Designing a minibinder against 1,4-dihydroxy-2-naphthoyl-CoA hydrolase

The surface this binder covers is the exposed edge of a beta strand, together with a neighbouring helix that carries aromatic side chains. It belongs to 1,4-dihydroxy-2-naphthoyl-CoA hydrolase from Pirellulaceae, and the binder is a miniprotein of 85 residues. Nothing here comes from a binding experiment: every structure and outcome is a prediction.

The target sequence, possibly one domain of the enzyme: MTNSSFPIVSDGSDEPSEPSFVTKRRVEFRDTDAAGIVHFSAFFPMMESAEHAFLRASGLSVMQEQESGGSLTWPRVAASCDYLSAARFEDVLQIALFVDHLGTKSVRYRFEFSRDGQPIAVGKLTAVCCHFLAGKLTSVVIPDSVREAISTPVRDS

The starting binder: GVFRRIRISLRFRFDDGSYLSARMTLRIGDDGEADATFVFMYFDADNKVVKSEIFKFTGPADYSFVRRAFEEFDRYMRRFLEMIR

Co-folded model of the target and the binder:
């Protein structure tokens, strides 16, 4: 759904209804608290892993050395997670990744976590395309080839 | 463009309808100093605040401080959870 002012025109949503990428992750013991329930902080590494898997499936490198020097990298500047229902040790979570916004220098991802079709959590990440050189991190325009790759849905393989 | 602010927010709903809201704002200053502010709030099922805590830390504006801030956020959040559960 779009984040425009309320009320929202339902048939013109800017947020995609189909994921760009889907992957799965088993809940491991280290993801849980003493009660065997996924600790909310575990969702951020799961989102990061899903983002990285998406980039790799799209033919991109998470950190890309440049011939002119330095690296192209994606520092995350915002993250949120709504934990809707408990997930437990041994659950297999489906993680659907959506590209909600592809800006000039930034990407906003949404992650929908589910178990057997039941919603578990909704996460969001905003990453900025940056060049890292000589200890400095500078935001840059997303290269056209990278933009095209991120815009193209891809299967986990 | 140089990064100046990172915001992390989490909301975790328990089975009884109560929930935790946790936020970190990390500010990176031009003067070589950085700060991190953690805000934890626990709400009951009726959206009433039951408990809240704020923590603030300062340090040098470098990668080490940023990494430590994320580690400390998790540690303080777990401690907050122990107080409310």
């Amino acid at each position: 759904m779009t984040n425009s002012s309320f009320p929202i025109v339902s048939d013109g949503s800017d947020e995609p209804s189909e994921p760009s990428f889907v992957t799965k992750r088993r809940v491991e013991f280290r993801d849980t608290d003493a009660a065997g329930i996924v600790h909310f902080s575990a969702f951020f590494p799961m989102m990061e892993s899903a983002e990285h898997a998406f980039l790799r499936a799209s033919g991109l490198s998470v950190m890309q050395e440049q011939e002119s020097g330095g690296s192209l990298t994606w520092p995350r500047v915002a993250a949120s997670c709504d934990y809707l229902s408990a997930a437990r040790f041994e659950d297999v979570l489906q993680i659907a990744l959506f590209v909600d916004h592809l800006g000039t220098k930034s990407v906003r991802y949404r992650f929908e976590f589910s178990r057997d079709g039941q919603p578990i959590a909704v996460g969001k990440l905003t990453a900025v395309c940056c060049h890292f050189l000589a200890g400095k991190l500078t935001s840059v325009v997303i290269p056209d080839s990278v933009r095209e790759a991120i815009s193209t849905p891809v299967r986990d393989s | 463009g140089v990064f100046r602010r990172i915001r992390i927010s989490l909301r975790f709903r328990f089975d009884d309808g109560s929930y935790l809201s946790a936020r970190m704002t990390l500010r990176i200053g031009d003067d070589g100093e950085a700060d991190a502010t953690f805000v934890f709030m626990y709400f009951d099922a009726d959206n009433k605040v039951v408990k809240s805590e704020i923590f603030k830390f300062t340090g040098p504006a470098d990668y080490s401080f940023v990494r430590r801030a994320f580690e400390e956020f998790d540690r303080y959040m777990r401690r907050f959870l122990e107080m409310i559960r």

At the start, the binder's first strand lies alongside the target's, with Arg7, Ser9 and Arg11 making backbone hydrogen bonds to target Val77, Ala79, Cys81 and Tyr83. Binder Arg11 also forms a salt bridge with target Asp82, while binder Ile8, Leu10, Phe12 and Met77 together cover target Phe40, Phe44, Ala79 and Tyr83. In each round, a script mutates the best design so far, called the reference, and the result is compared with it.

What does I6L do in the binder's first strand? The design ranks about the same, and the reference stays. Binder Ile6 only grazes target Arg76 and Val77, and leucine, in a shifted pose, only grazes Val77 and Ala78. One loosely placed hydrophobic side chain seems to have replaced another.

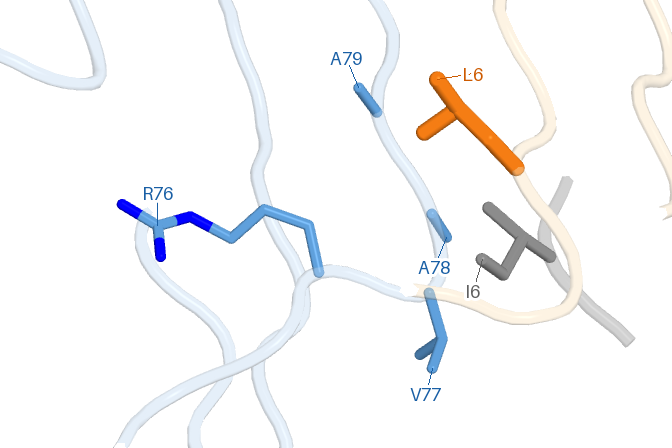
I6L beside target Arg76, Val77, Ala78 and Ala79, with the old side chain in gray, the new one in orange and target residues in blue. Here and below, any dashes link polar atoms that lie close in one sampled model; a bond that most other predictions lack is treated as absent in the text.

What about F12Y/R13I, further along that strand? The ranking hardly moves, so neither mutation is kept. Binder Tyr12 retains the phenylalanine's contact with target Tyr83 and also reaches Phe40. Binder Ile13 brushes target Tyr83, as the arginine did, and now Leu84 too, but the added contacts bring no net gain.

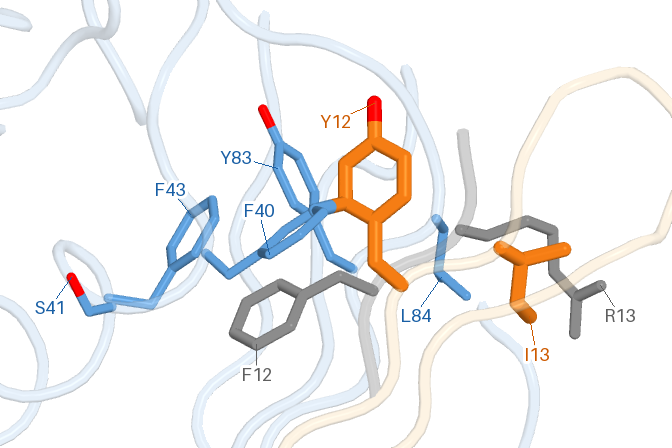
F12Y/R13I with target Phe40, Ser41, Phe43, Tyr83 and Leu84.

How does R4Y/I6L fare? The modelled interface improves, and this design becomes the reference. Binder Arg4 had no lasting contact with the target, whereas Tyr4 hydrogen-bonds to the backbone of target Arg76, and binder Leu6 now rests against Arg76 and Val77. Since I6L alone made no difference, the tyrosine is the likely source of the gain, perhaps by anchoring this end of the strand so that the leucine can settle.

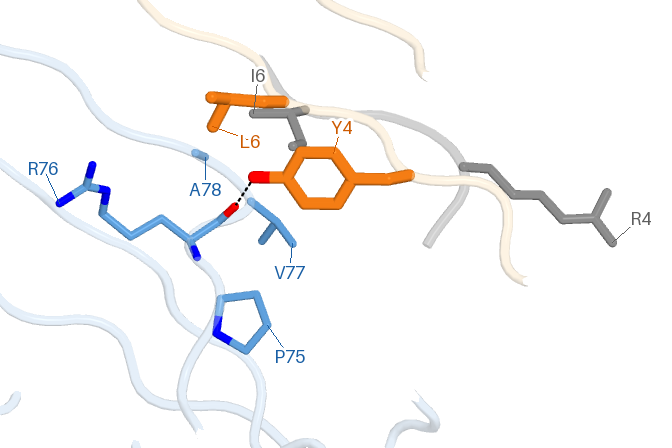
R4Y/I6L with target Pro75, Arg76, Val77 and Ala78.

What comes of S9E/R13Y/G59L? It ranks better, and all three mutations carry forward. Binder Glu9 keeps the serine's backbone bonds to target Ala79 and Cys81, and position 59, in the fourth strand, stays off the interface. Where binder Arg13 only skimmed target Tyr83, Tyr13 bonds to it backbone to backbone and lies against Asp82 and Leu84.

That extended strand pairing plausibly helps, although this round cannot separate the three mutations. The gain comes even though binder Leu20 leaves target Phe40, binder Arg78 leaves target His39, and binder Asp74 loses a hydrogen bond to target Ser41.

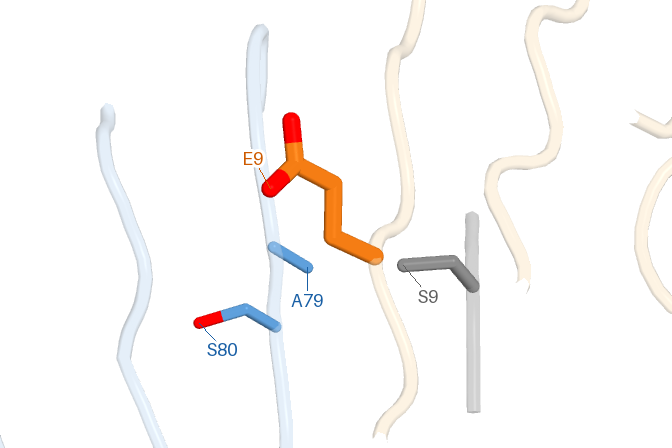
S9E next to target Ala79 and Ser80.

What happens with Y4F, which removes a hydroxyl group? The modelled interface deteriorates sharply, and Tyr4 stays. Binder Phe4 loses the hydrogen bond to the backbone of target Arg76 and is left in only faint contact with it. Further along, binder Arg11 slips off target Asp82, and binder Tyr13 loses its backbone bond to target Tyr83. The hydroxyl appears to help hold the whole strand in place.

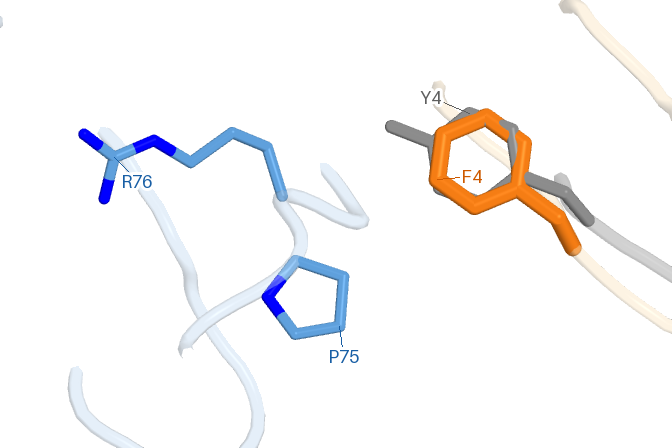
Y4F beside target Pro75 and Arg76.

How does the design respond to L26I/F40L, in the binder's second and third strands? It ranks better and takes over as the reference. Neither position holds a contact with the target before or after (this Phe40 is the binder's own). A change in the binder's internal packing is possible, but the contacts do not explain the result.

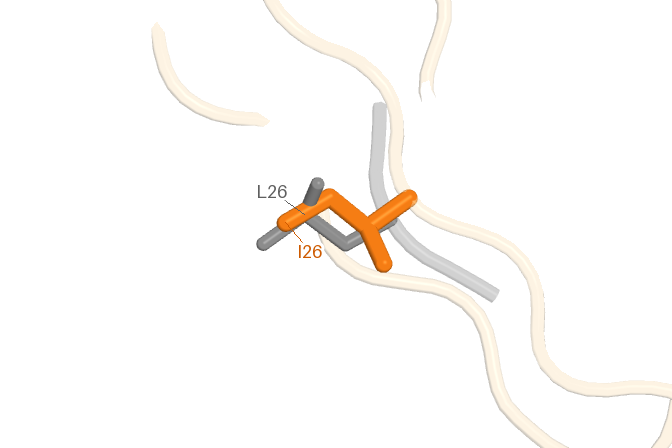
L26I, with no target residue close enough to be drawn.

And V39R, in the binder's third strand? The modelled interface improves, so the arginine is kept. As a single mutation it can take the credit, yet neither valine nor arginine engages the target here, and the reason remains open.

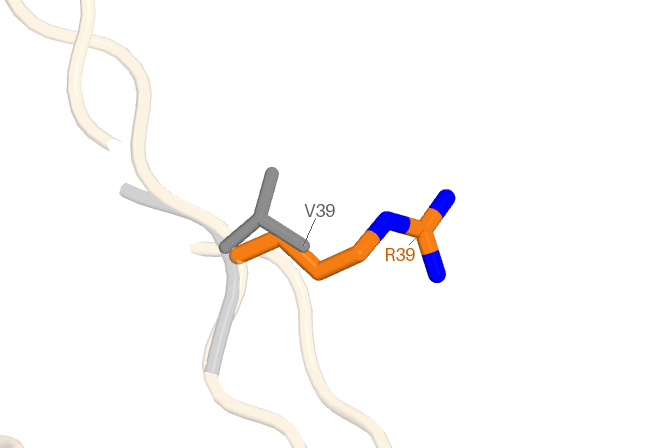
V39R, with no target residue near enough to show.

Where does Y4F/E9K land? It ranks worse and is dropped. Binder Lys9 makes the same backbone bonds to target Ala79 and Cys81 as the glutamate, while Phe4 gives up both the tyrosine's hydrogen bond and its close fit against target Arg76. Given the earlier result for Y4F alone, the missing hydroxyl is the likely cause, and the effect of reversing the charge at position 9 is unclear.

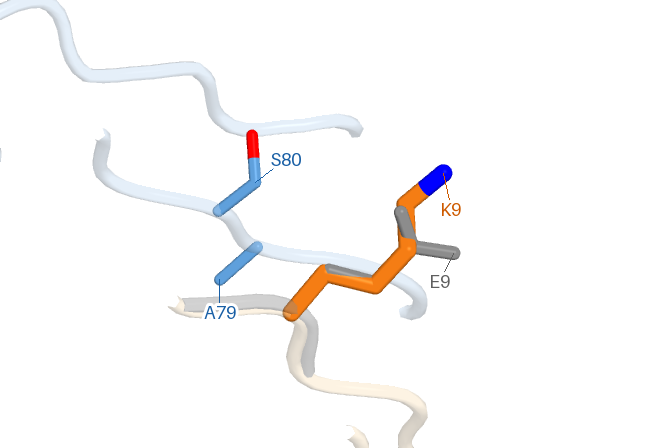
E9K next to target Ala79 and Ser80.

What is the effect of R11E/Y13I? The design ranks far worse, leaving the reference in place. Both binder positions keep their backbone hydrogen bonds, but Glu11 puts a negative charge beside target Asp82, where arginine offered a positive one. Ile13 also loses the tyrosine's contacts with target Asp82 and Leu84. Charge repulsion and the loss of a broad ring could each contribute.

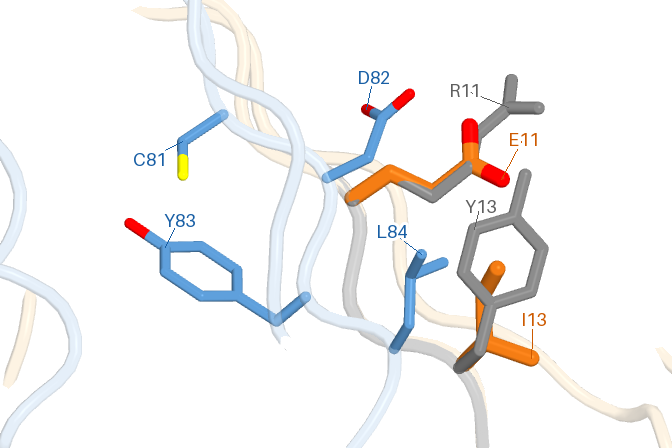
R11E/Y13I with target Cys81, Asp82, Tyr83 and Leu84.

What does D31N do in a binder loop? The ranking is essentially unchanged, and the mutation is not kept. Neither aspartate nor asparagine has a persistent contact with the target, so this charge seems to matter little.

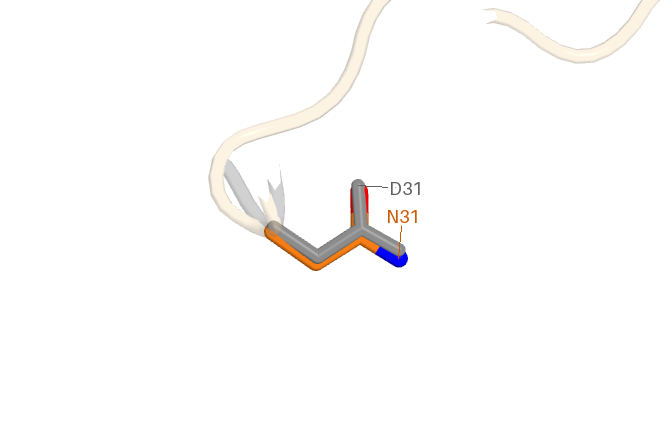
D31N, with no target residue within drawing distance.

How about D74L, in the binder's helix? The modelled interface deteriorates badly, and the aspartate stays. Binder Asp74 hydrogen-bonds to target His39 and sits against target Phe40. Leucine, whose side chain cannot form that bond, only brushes His39, and binder Met77 comes away from Phe40 as well. The polar contact probably helps position the helix over the aromatic patch.

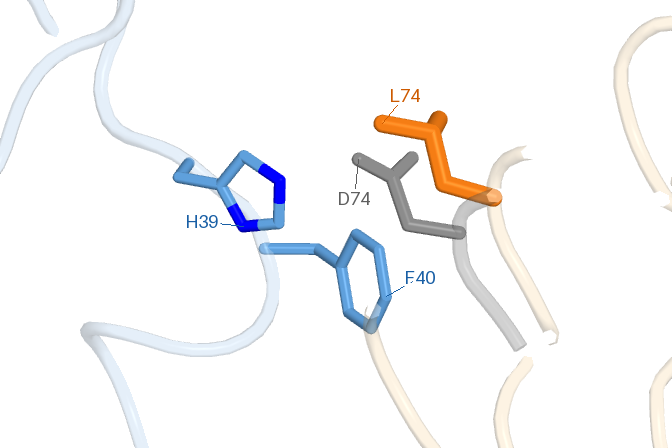
D74L with target His39 and Phe40.

What follows from L10F/R39S? This pair ranks far worse and is discarded. Binder Phe10 meets target Phe40, Phe44 and Tyr83 just as leucine did, and binder Ile8 gains contact with Phe44 and Ala79, but binder Tyr13 loses its backbone bond to Tyr83. The larger ring may be displacing the end of the strand. However, R39S, though off the interface, removes an arginine that helped earlier, so either mutation could be responsible.

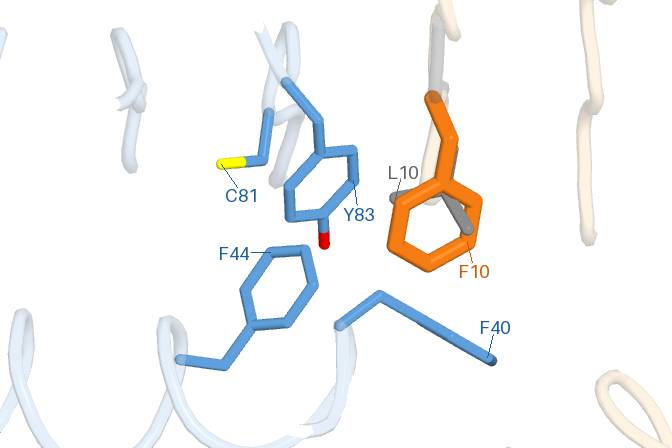
L10F among target Phe40, Phe44, Cys81 and Tyr83.

How does F12I/Y13F compare? The modelled interface deteriorates, and the reference holds. Binder Phe13 preserves the tyrosine's contacts, whereas Ile12 stays on target Phe40 but no longer reaches Tyr83. Binder Leu10 trades target Phe44 and Tyr83 for Cys81, and binder Leu6 leaves Ala78. New contacts from binder Tyr4 to target Pro75 and binder Glu9 to target Ser80 do not compensate. The pattern suggests that losing the ring at position 12 loosens the hydrophobic cluster.

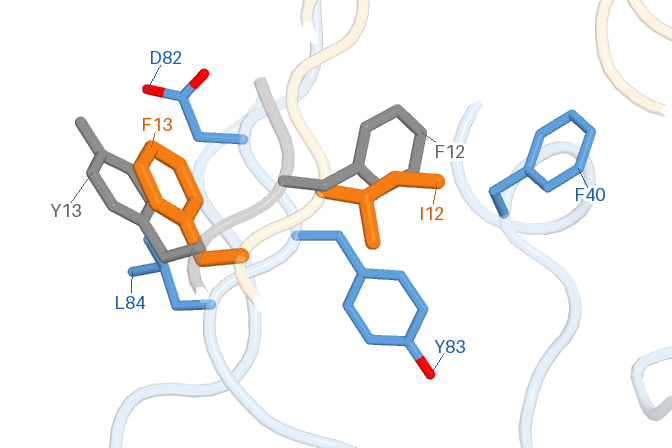
F12I/Y13F with target Phe40, Asp82, Tyr83 and Leu84.

What does Y13F/R78K bring? It ranks about level with the reference and is not adopted. Binder Phe13 again lies against target Asp82 and Leu84 and keeps the backbone bond to Tyr83. Neither side chain at binder position 78 holds on to the target, while binder Arg11 gains a salt bridge with Asp82. The hydroxyl at position 13 therefore looks dispensable, which points to F12I as the trouble in the previous round.

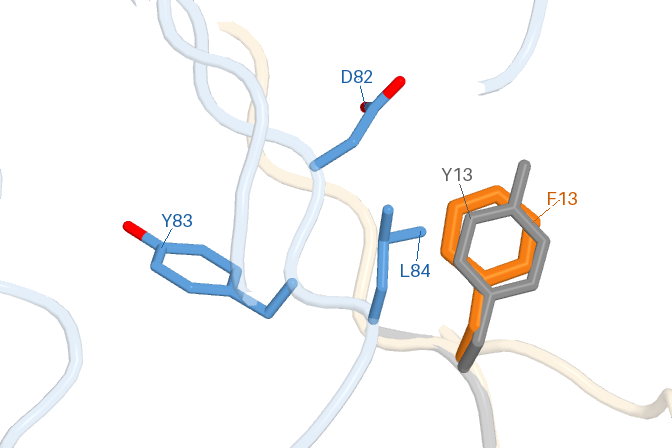
Y13F beside target Asp82, Tyr83 and Leu84.

What happens with S18T/R27E/I84V? The design ranks better and becomes the reference. Binder positions 18 and 27 lie in the second strand and 84 in the helix, and none engages the target before or after. The contacts offer no explanation, and no single mutation can be credited.

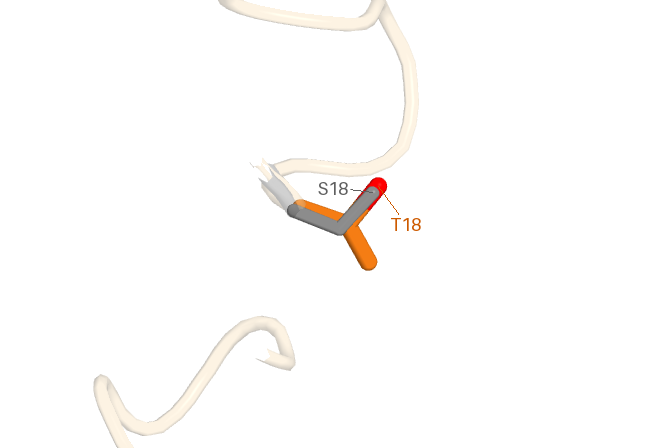
S18T, with no target residue close enough to appear.

This design is the best overall. It ranks far better than the start, has a confidently predicted interface, and carries R4Y/I6L/S9E/R13Y/S18T/L26I/R27E/V39R/F40L/G59L/I84V.

Its sequence: GVFYRLRIELRFYFDDGTYLSARMTIEIGDDGEADATFRLMYFDADNKVVKSEIFKFTLPADYSFVRRAFEEFDRYMRRFLEMVR

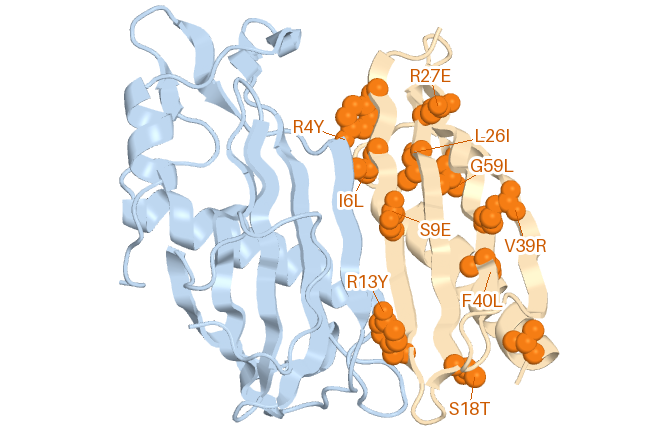
The whole final complex, with the target in pale blue, the binder in pale orange and side chains that differ from the start as orange spheres.

Against this target, the predictions favor a binder strand that pairs with the edge from target Val77 to Tyr83, through the backbone of binder positions 7, 9, 11 and 13. At one end they favor tyrosine at position 4, hydrogen-bonded to the backbone of target Arg76, with Leu6 nestled nearby. At the other they favor an aromatic ring at position 13, apparently either tyrosine or phenylalanine, over target Asp82 and Leu84, with arginine at position 11 beside Asp82.

Over target Phe40, Phe44 and Tyr83, the favored design places hydrophobic side chains: Leu10 and Phe12 from its strand, and Phe70, Phe73 and Met77 from its helix, with Asp74 as a polar partner for target His39. The clearest things to avoid are removing the hydroxyl at binder position 4 and putting leucine at 74. A negative charge at 11, a bulkier residue at 10, and isoleucine in place of the ring at 12 or 13 also look unfavorable, though each was tried only alongside another mutation. Positions away from the interface are worth varying too, since several predicted gains arise there.